# A nanobody on the surface of profilin

The surface this nanobody covers on fungal profilin, an actin-binding protein, spans several strands and their neighbouring helices. The strands offer methionine, leucine and tyrosine among charged side chains, while the helices are largely polar.

Target sequence: MALQPNEIGEIVQGFDNPAGLQSNGLHIQGQKFMLLRADDRSIYGRHDAEGVICVRTKQTVLIAHYPPTVQAGEATKIVEQLADYLIGVQY

Starting binder: QVQLVETGGGLVQPGGSLRLSCAASGFTFSSADMGWARQVPGKGLEWVSYIRDDGNIYYQDSVKGRFTISRDNAKSTVYLQMNSLKPEDTAVYYCATIQYDRRTYDMEESWGQGTQVTVSS

Predicted complex (target, then binder):
Amino acid sequence: MALQPNEIGEIVQGFDNPAGLQSNGLHIQGQKFMLLRADDRSIYGRHDAEGVICVRTKQTVLIAHYPPTVQAGEATKIVEQLADYLIGVQY
Amino acid sequence: QVQLVETGGGLVQPGGSLRLSCAASGFTFSSADMGWARQVPGKGLEWVSYIRDDGNIYYQDSVKGRFTISRDNAKSTVYLQMNSLKPEDTAVYYCATIQYDRRTYDMEESWGQGTQVTVSS
Repeated sequence: MALQPNEIGEIVQGFDNPAGLQSNGLHIQGQKFMLLRADDRSIYGRHDAEGVICVRTKQTVLIAHYPPTVQAGEATKIVEQLADYLIGVQY
Repeated sequence: QVQLVETGGGLVQPGGSLRLSCAASGFTFSSADMGWARQVPGKGLEWVSYIRDDGNIYYQDSVKGRFTISRDNAKSTVYLQMNSLKPEDTAVYYCATIQYDRRTYDMEESWGQGTQVTVSS
């Protein structure tokens, strides 16, 4: 999955400024996604049956795209739990 | 158990208006996010509008300015006012709620049975 530089910037800045992301919209490969969640740790987006999950750790940002064949809740749990693990080992 | 019941669909001419209602029960409505998605013939399901419990509202670009989502927490009801309807708005419209538990990371989607909207001359 290849994100445009401005899309990456919107996501990264959105953890500190969720209101800005809500105003301008979340864009993934040029597609606008419905914003389900945006706070200092987590940004979730939905387009039709597919989605994106962004979770910030101490040193990284995890970005996952899930296709329509994957349950949103399953994908979310996996990414958030991986983020918990990374935070626990200081990443 | 979560129950979502849509009403207000029907046949309308292009340029016309319809108001959809979704009566909800089986959960704490005032703290839930609510939305409308539609199944367009020959296409997959697409989100039309979404209203979070904090008041944040999403509209799909193709309906922005024509559709208005609102909620009445006292009646446990979410509405979709659809104005300036076009033939491409023809679809089955579903009411939905997405419930997220940040402690467990569980995300649950619950859906109504849908109501048909047909825009045709």

All structures and binding effects here are computed, not measured. Numbering runs sequentially along each chain, without an antibody scheme. Each variant carries replacements in the binder and is compared with the parent sequence, the best design up to that point.

## The strands around target M34 and L36

The first replacement is Y58K, in CDR2, where tyrosine rests against target M34. With it introduced, predicted affinity falls sharply. No reliable bound arrangement emerges, so the lysine's contacts are unknown. A flexible, charged side chain is probably a poor substitute for a ring covering methionine.

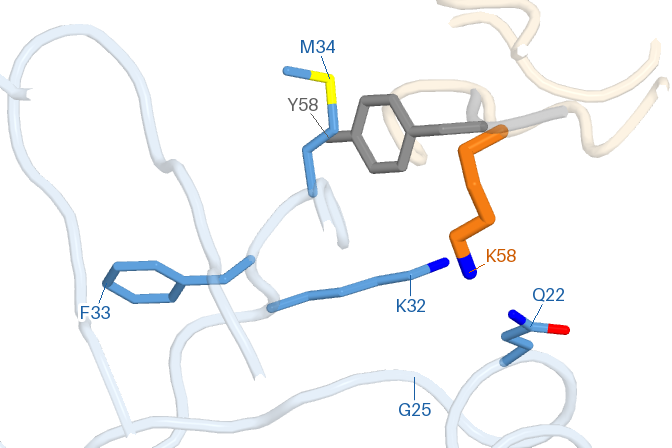
Y58K, overlaid on the parent's pose near target K32 and M34, with the old side chain gray, the new one orange and target residues blue. Throughout, dashed lines are the polar contacts of just the one model drawn; the description keeps to bonds found in a majority of the models.

In CDR3, I98H replaces an isoleucine lying against target L36. Given this histidine, the binder is predicted to bind much better. The ring still meets L36, while binder D33 and D53 gain salt bridges to target R37 and a few other contacts lapse. Histidine may seat the loops differently, though the local contact does not explain the gain. H98 enters the parent sequence.

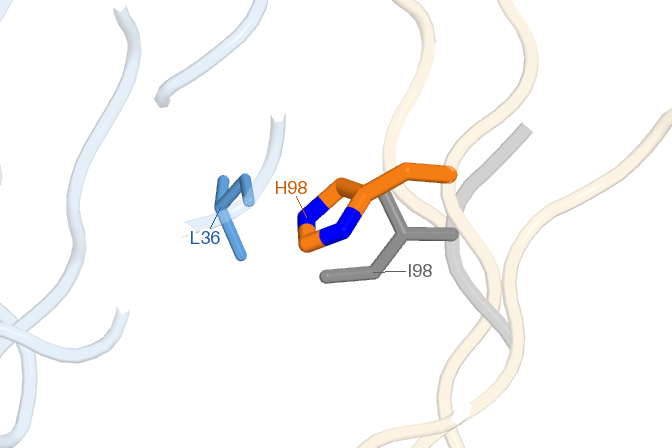
I98H beside target L36.

R52F changes a CDR2 arginine that only grazes target L36 and R37. Computed against the parent sequence, the outcome is positive for binding. Phenylalanine lies against target Q22 and L35, and binder N56 gains a hydrogen bond to Q22, although both new bridges to R37 disappear. Adding a flat surface and removing a positive charge near R37 plausibly both help. F52 is kept.

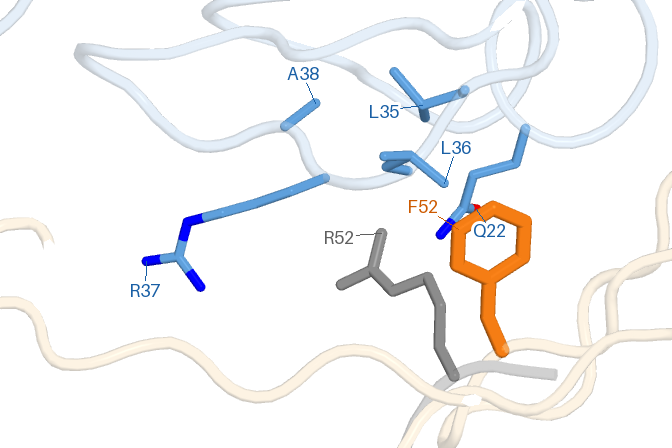
R52F among target Q22, L35, L36 and R37.

F52N and H98D together alter the rings touching target Q22, L35 and L36. This form of the binder is predicted to grip far less tightly, and it has no dependable pose. Two small polar residues may leave this patch poorly covered, but their effects cannot be separated.

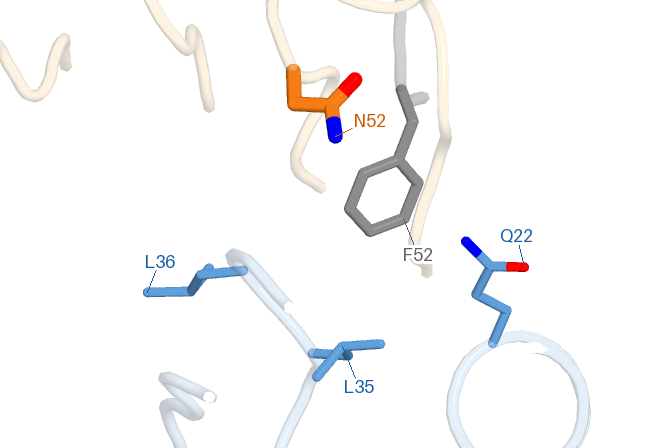
F52N near target Q22, L35 and L36.

## CDR2 and CDR3 across the strands and helices

F52Y adds a hydroxyl to the ring against target Q22 and L35, while M107L replaces a CDR3 methionine touching target A72. With both introduced, predicted affinity holds about steady. Tyrosine keeps the ring's contacts and hydrogen-bonds to the L35 backbone, and leucine reaches target A72 and T76. Both preserve side-chain character, which may explain the tolerance. The parent sequence stays.

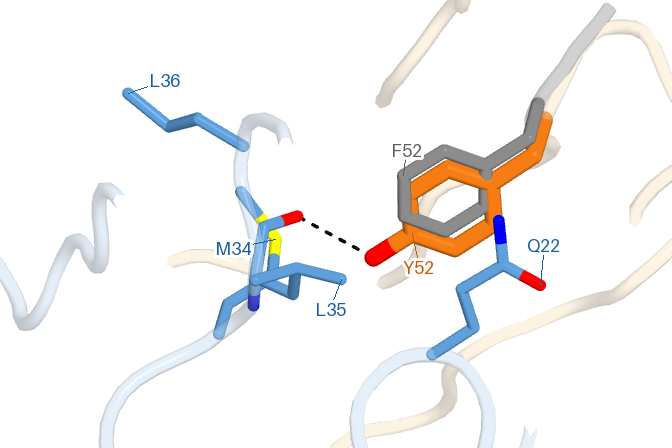
F52Y beside target Q22, M34, L35 and L36.

D106Y replaces a CDR3 aspartate that forms a salt bridge with target K77. Given tyrosine here, the binder is expected to bind much as before. The ring settles against target G73, and binder Y100 hydrogen-bonds to target Y44. These gains may offset the lost bridge. D106 is retained.

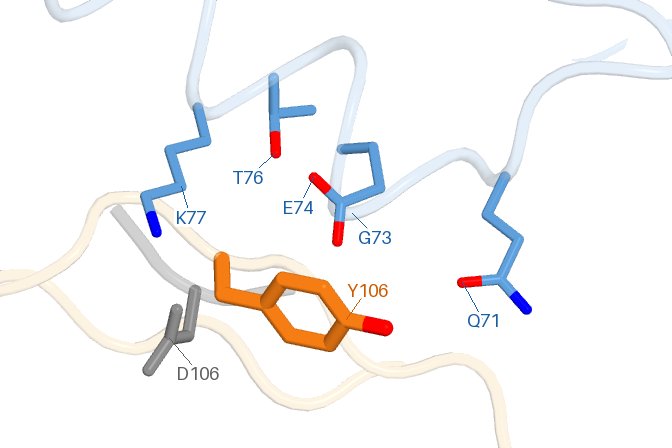
D106Y near target G73, T76 and K77.

F52R and H98G exchange the ring on target Q22 and L35 for arginine, and the ring on L36 for glycine. The computed outcome is strongly negative for binding, with no trustworthy pose. The earlier design with R52 and H98 does adopt one, which suggests that position 98 needs a side chain to cover L36 or steady the loop.

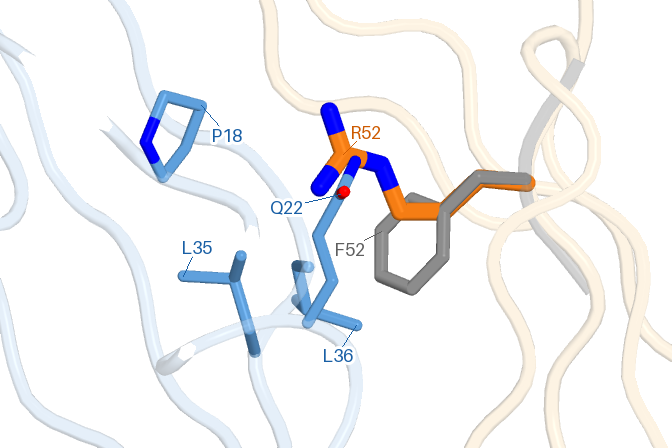
F52R, overlaid on the parent's pose near target Q22, L35 and L36.

F52I again changes the contact with target Q22 and L35, and Y100M replaces a CDR3 tyrosine lying against target R37 and Y44. This form is expected to grip much less tightly. Methionine keeps both partners, but isoleucine scarcely reaches the strand, and binder N56 loses its hydrogen bond to Q22. Nonpolar character alone seems insufficient, though either missing ring could be responsible.

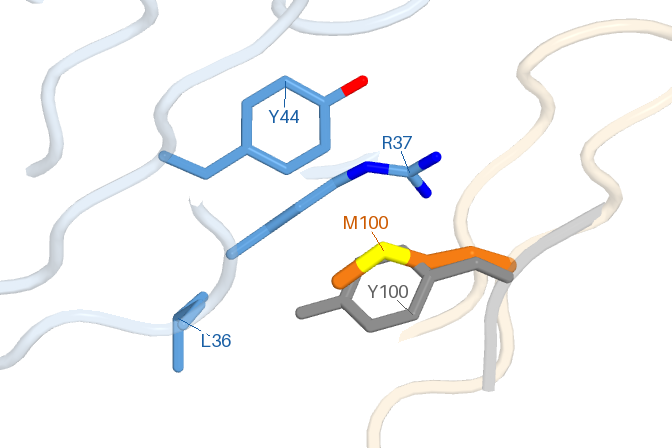
Y100M beside target L36, R37 and Y44.

F52N is now paired with M107L, altering the residues on target Q22 and L35 and on target A72. With these introduced, modelled affinity drops steeply. Asparagine hydrogen-bonds to the target L36 backbone but gives up the ring's packing, while leucine touches A72 and T76. Since L107 is tolerated alongside Y52, asparagine is the likelier cause.

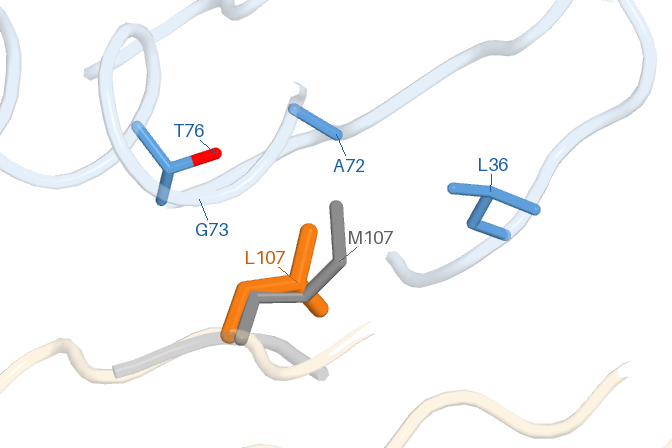
M107L near target L36, A72, G73 and T76.

## The helical edges at target Q22 and D84

D54N changes a CDR2 aspartate that just brushes target Q22. Alongside it, Y105H changes a CDR3 tyrosine that lies along target K77, E80, Q81 and D84 and hydrogen-bonds to R41 and D84. Given both, the binder is predicted to bind better. N54 hydrogen-bonds to Q22, while H105 keeps contact with E80 and the bond to D84. The new amide may suit glutamine, and histidine the acidic helix, but the credit cannot be divided. Both join the parent sequence.

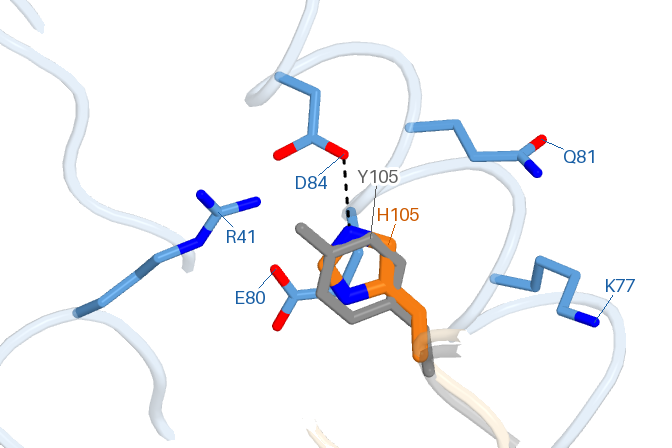
Y105H beside target R41, K77, E80, Q81 and D84.

## The central strands and their charged border

Y50S shortens a CDR2 tyrosine that covers target M34 and L36. Computed against the parent sequence, the outcome is heavily negative for binding. Serine hardly reaches either residue, and binder W47 loses its hold on target D48. The ring probably fills space that a small side chain leaves open.

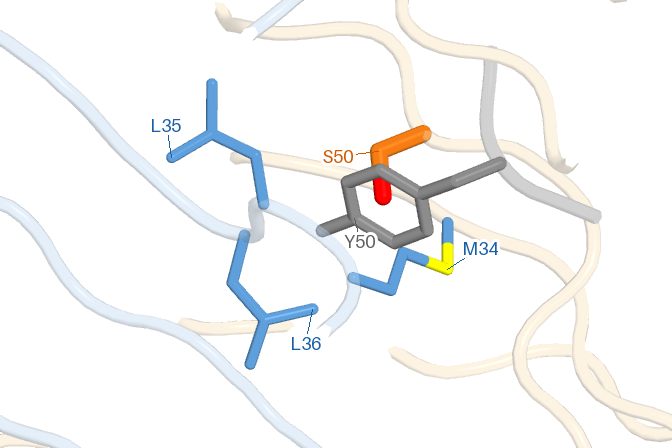
Y50S over target M34, L35 and L36.

M107E puts a charge where methionine now touches target A72 and T76. The E107 form is predicted to grip less tightly. Glutamate gains a salt bridge to target R46 and a hydrogen bond to T76, but binder W47 loses contact with target D48. The polar gains may not repay the cost of stripping water from a carboxylate and losing nonpolar packing.

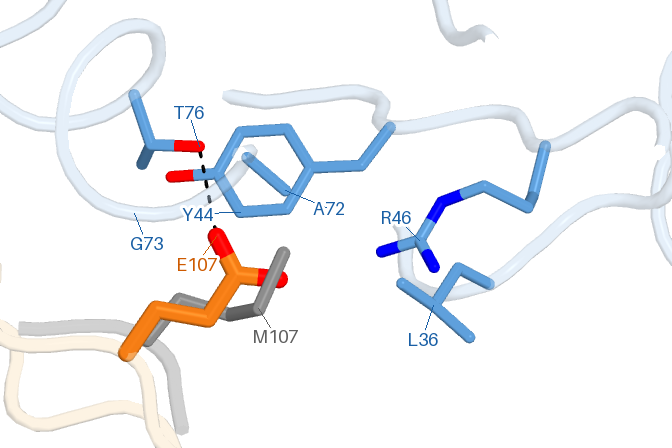
M107E among target R46, A72 and T76.

Y50I and Y100K replace the tyrosines on target M34 and L36 and on target R37 and Y44. With both introduced, computed affinity falls a long way. Isoleucine keeps its partners. Lysine leaves its own, bridging to target D39 and E80 and hydrogen-bonding to S42, close to the positive R41. The new salt bridges apparently cannot make up for two lost rings, whose separate contributions are unresolved.

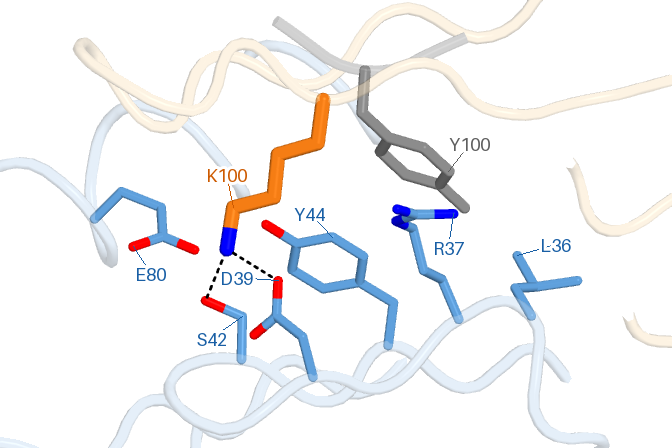
Y100K near target R37, D39, S42, Y44 and E80.

Y100G alone removes the side chain lying against target R37 and Y44. Given glycine, the binder is expected to bind far worse. Position 100 keeps only a faint touch on R37, and binder D106 loses its bridge to target K77. Lost packing and a looser loop are both plausible causes.

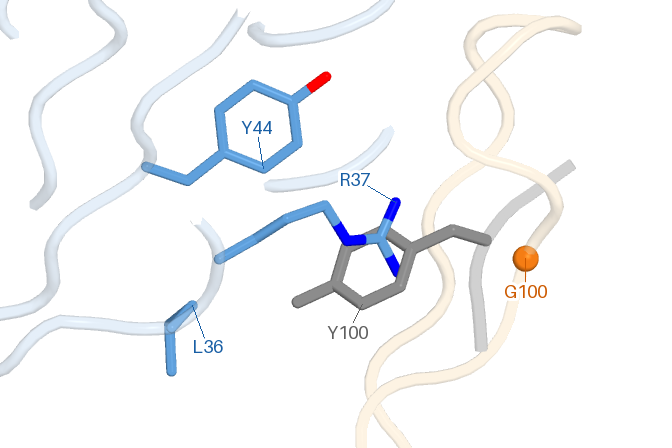
Y100G beside target L36, R37 and Y44.

F52R, now by itself, restores arginine in place of the ring on target Q22 and L35. The computed outcome is strongly negative for binding. Arginine lies against target R37, bringing like charges together, and binder N54 and N56 lose their hydrogen bonds to Q22. The ring therefore appears to support its polar neighbours as well as making its own contacts.

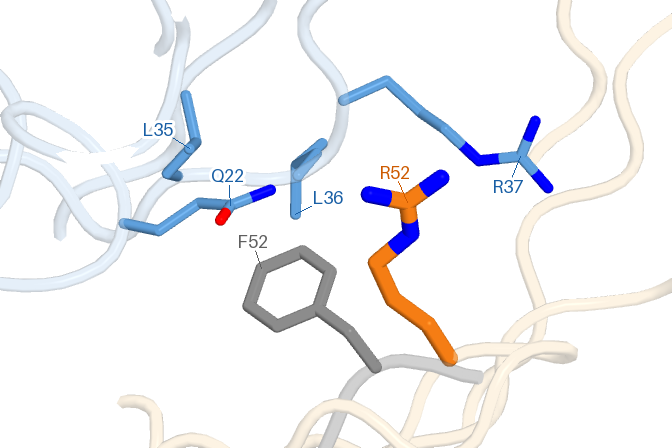
F52R among target Q22, L35, L36 and R37.

## CDR1 and the acidic helix

A32G changes a binder CDR1 alanine with no persistent target contact, while H105Y replaces the histidine on target E80 and D84. This form is expected to grip less tightly. Glycine makes no lasting contact either, and tyrosine keeps the histidine's partners while adding target R41 and Q81. The contacts do not explain the decline, which could reflect a preference for histidine or a more flexible CDR1.

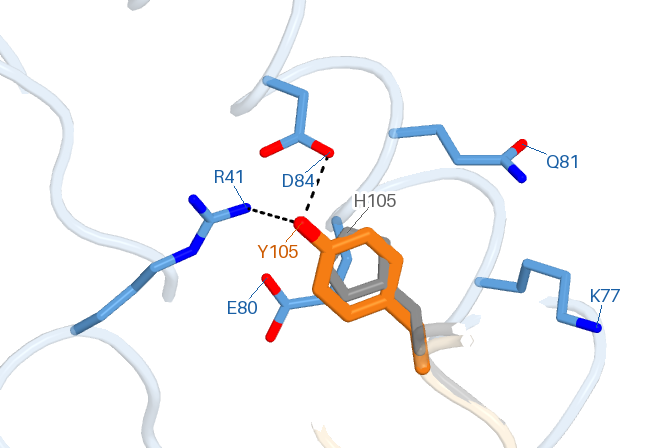
H105Y beside target R41, E80, Q81 and D84.

## The strand faces at target M34 and Y44

Y50E places an acid where tyrosine covers target M34 and L36. With it introduced, predicted affinity falls sharply. Glutamate touches only M34, and binder F52, N54 and N56 lose interactions with target Q22, although binder D33 and D53 bridge to target R37. As with serine, poor coverage of the nonpolar patch is a likely cause, here compounded by charge.

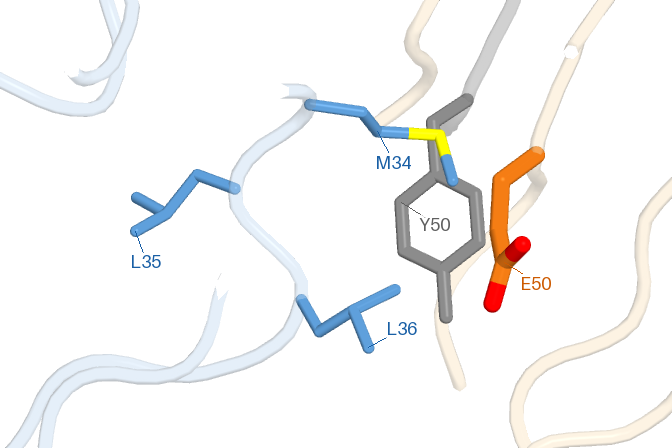
Y50E over target M34, L35 and L36.

Y100R replaces the tyrosine against target R37 and Y44. Given arginine, the binder is predicted to bind much worse. The new side chain keeps both partners, hydrogen-bonds to Y44 and bridges to target E80, but sets a positive charge beside R37. Repulsion may contribute, and taken with the other replacements here, the result suggests a preference for a neutral ring.

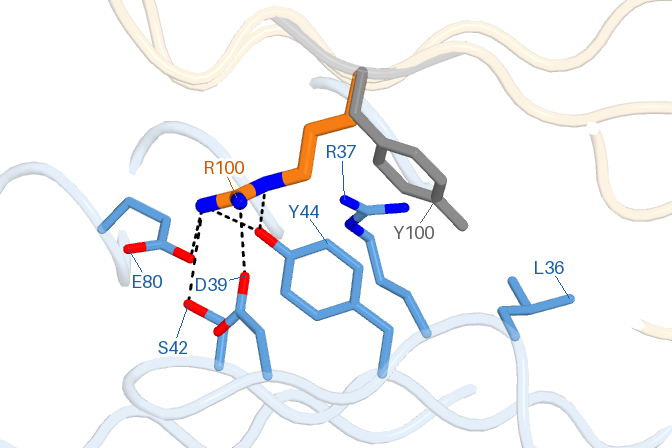
Y100R among target R37, Y44 and E80.

## The assembled interface

The best design overall carries R52F, D54N, I98H and Y105H. It is predicted to bind far better than the starting nanobody, with a confidently modelled interface.

Final binder: QVQLVETGGGLVQPGGSLRLSCAASGFTFSSADMGWARQVPGKGLEWVSYIFDNGNIYYQDSVKGRFTISRDNAKSTVYLQMNSLKPEDTAVYYCATHQYDRRTHDMEESWGQGTQVTVSS

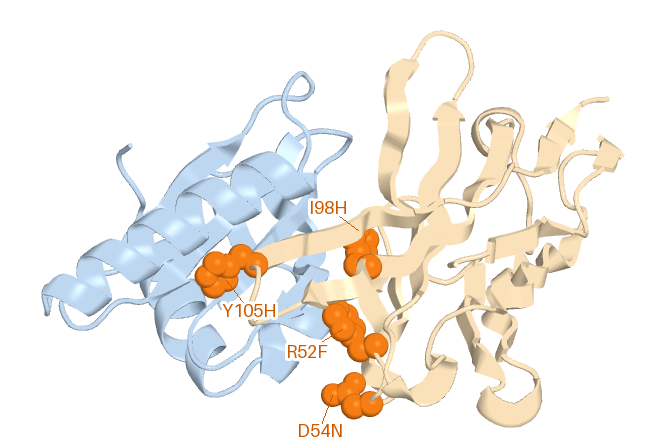
The final complex, with profilin pale blue, the binder pale orange and side chains that differ from the start as orange spheres.

The predictions favor rings over profilin's strands: binder Y50 and Y58 on target M34, Y50 and H98 on L36, Y100 on R37 and Y44, and phenylalanine or perhaps tyrosine at 52 on Q22 and L35. Binder W47 also covers M34, although it is never varied.

At the edges, they favor binder N54 and H105 as a pair, facing target Q22 and D84, and a nonpolar residue at 107 against target A72 and T76. Position 106 accepts either aspartate or tyrosine. The changes to avoid are shrinking the central rings, putting charge over the nonpolar patches, and placing arginine beside target R37 at binder position 52 or 100. On this surface, an extra salt bridge is not predicted to compensate for a lost central ring.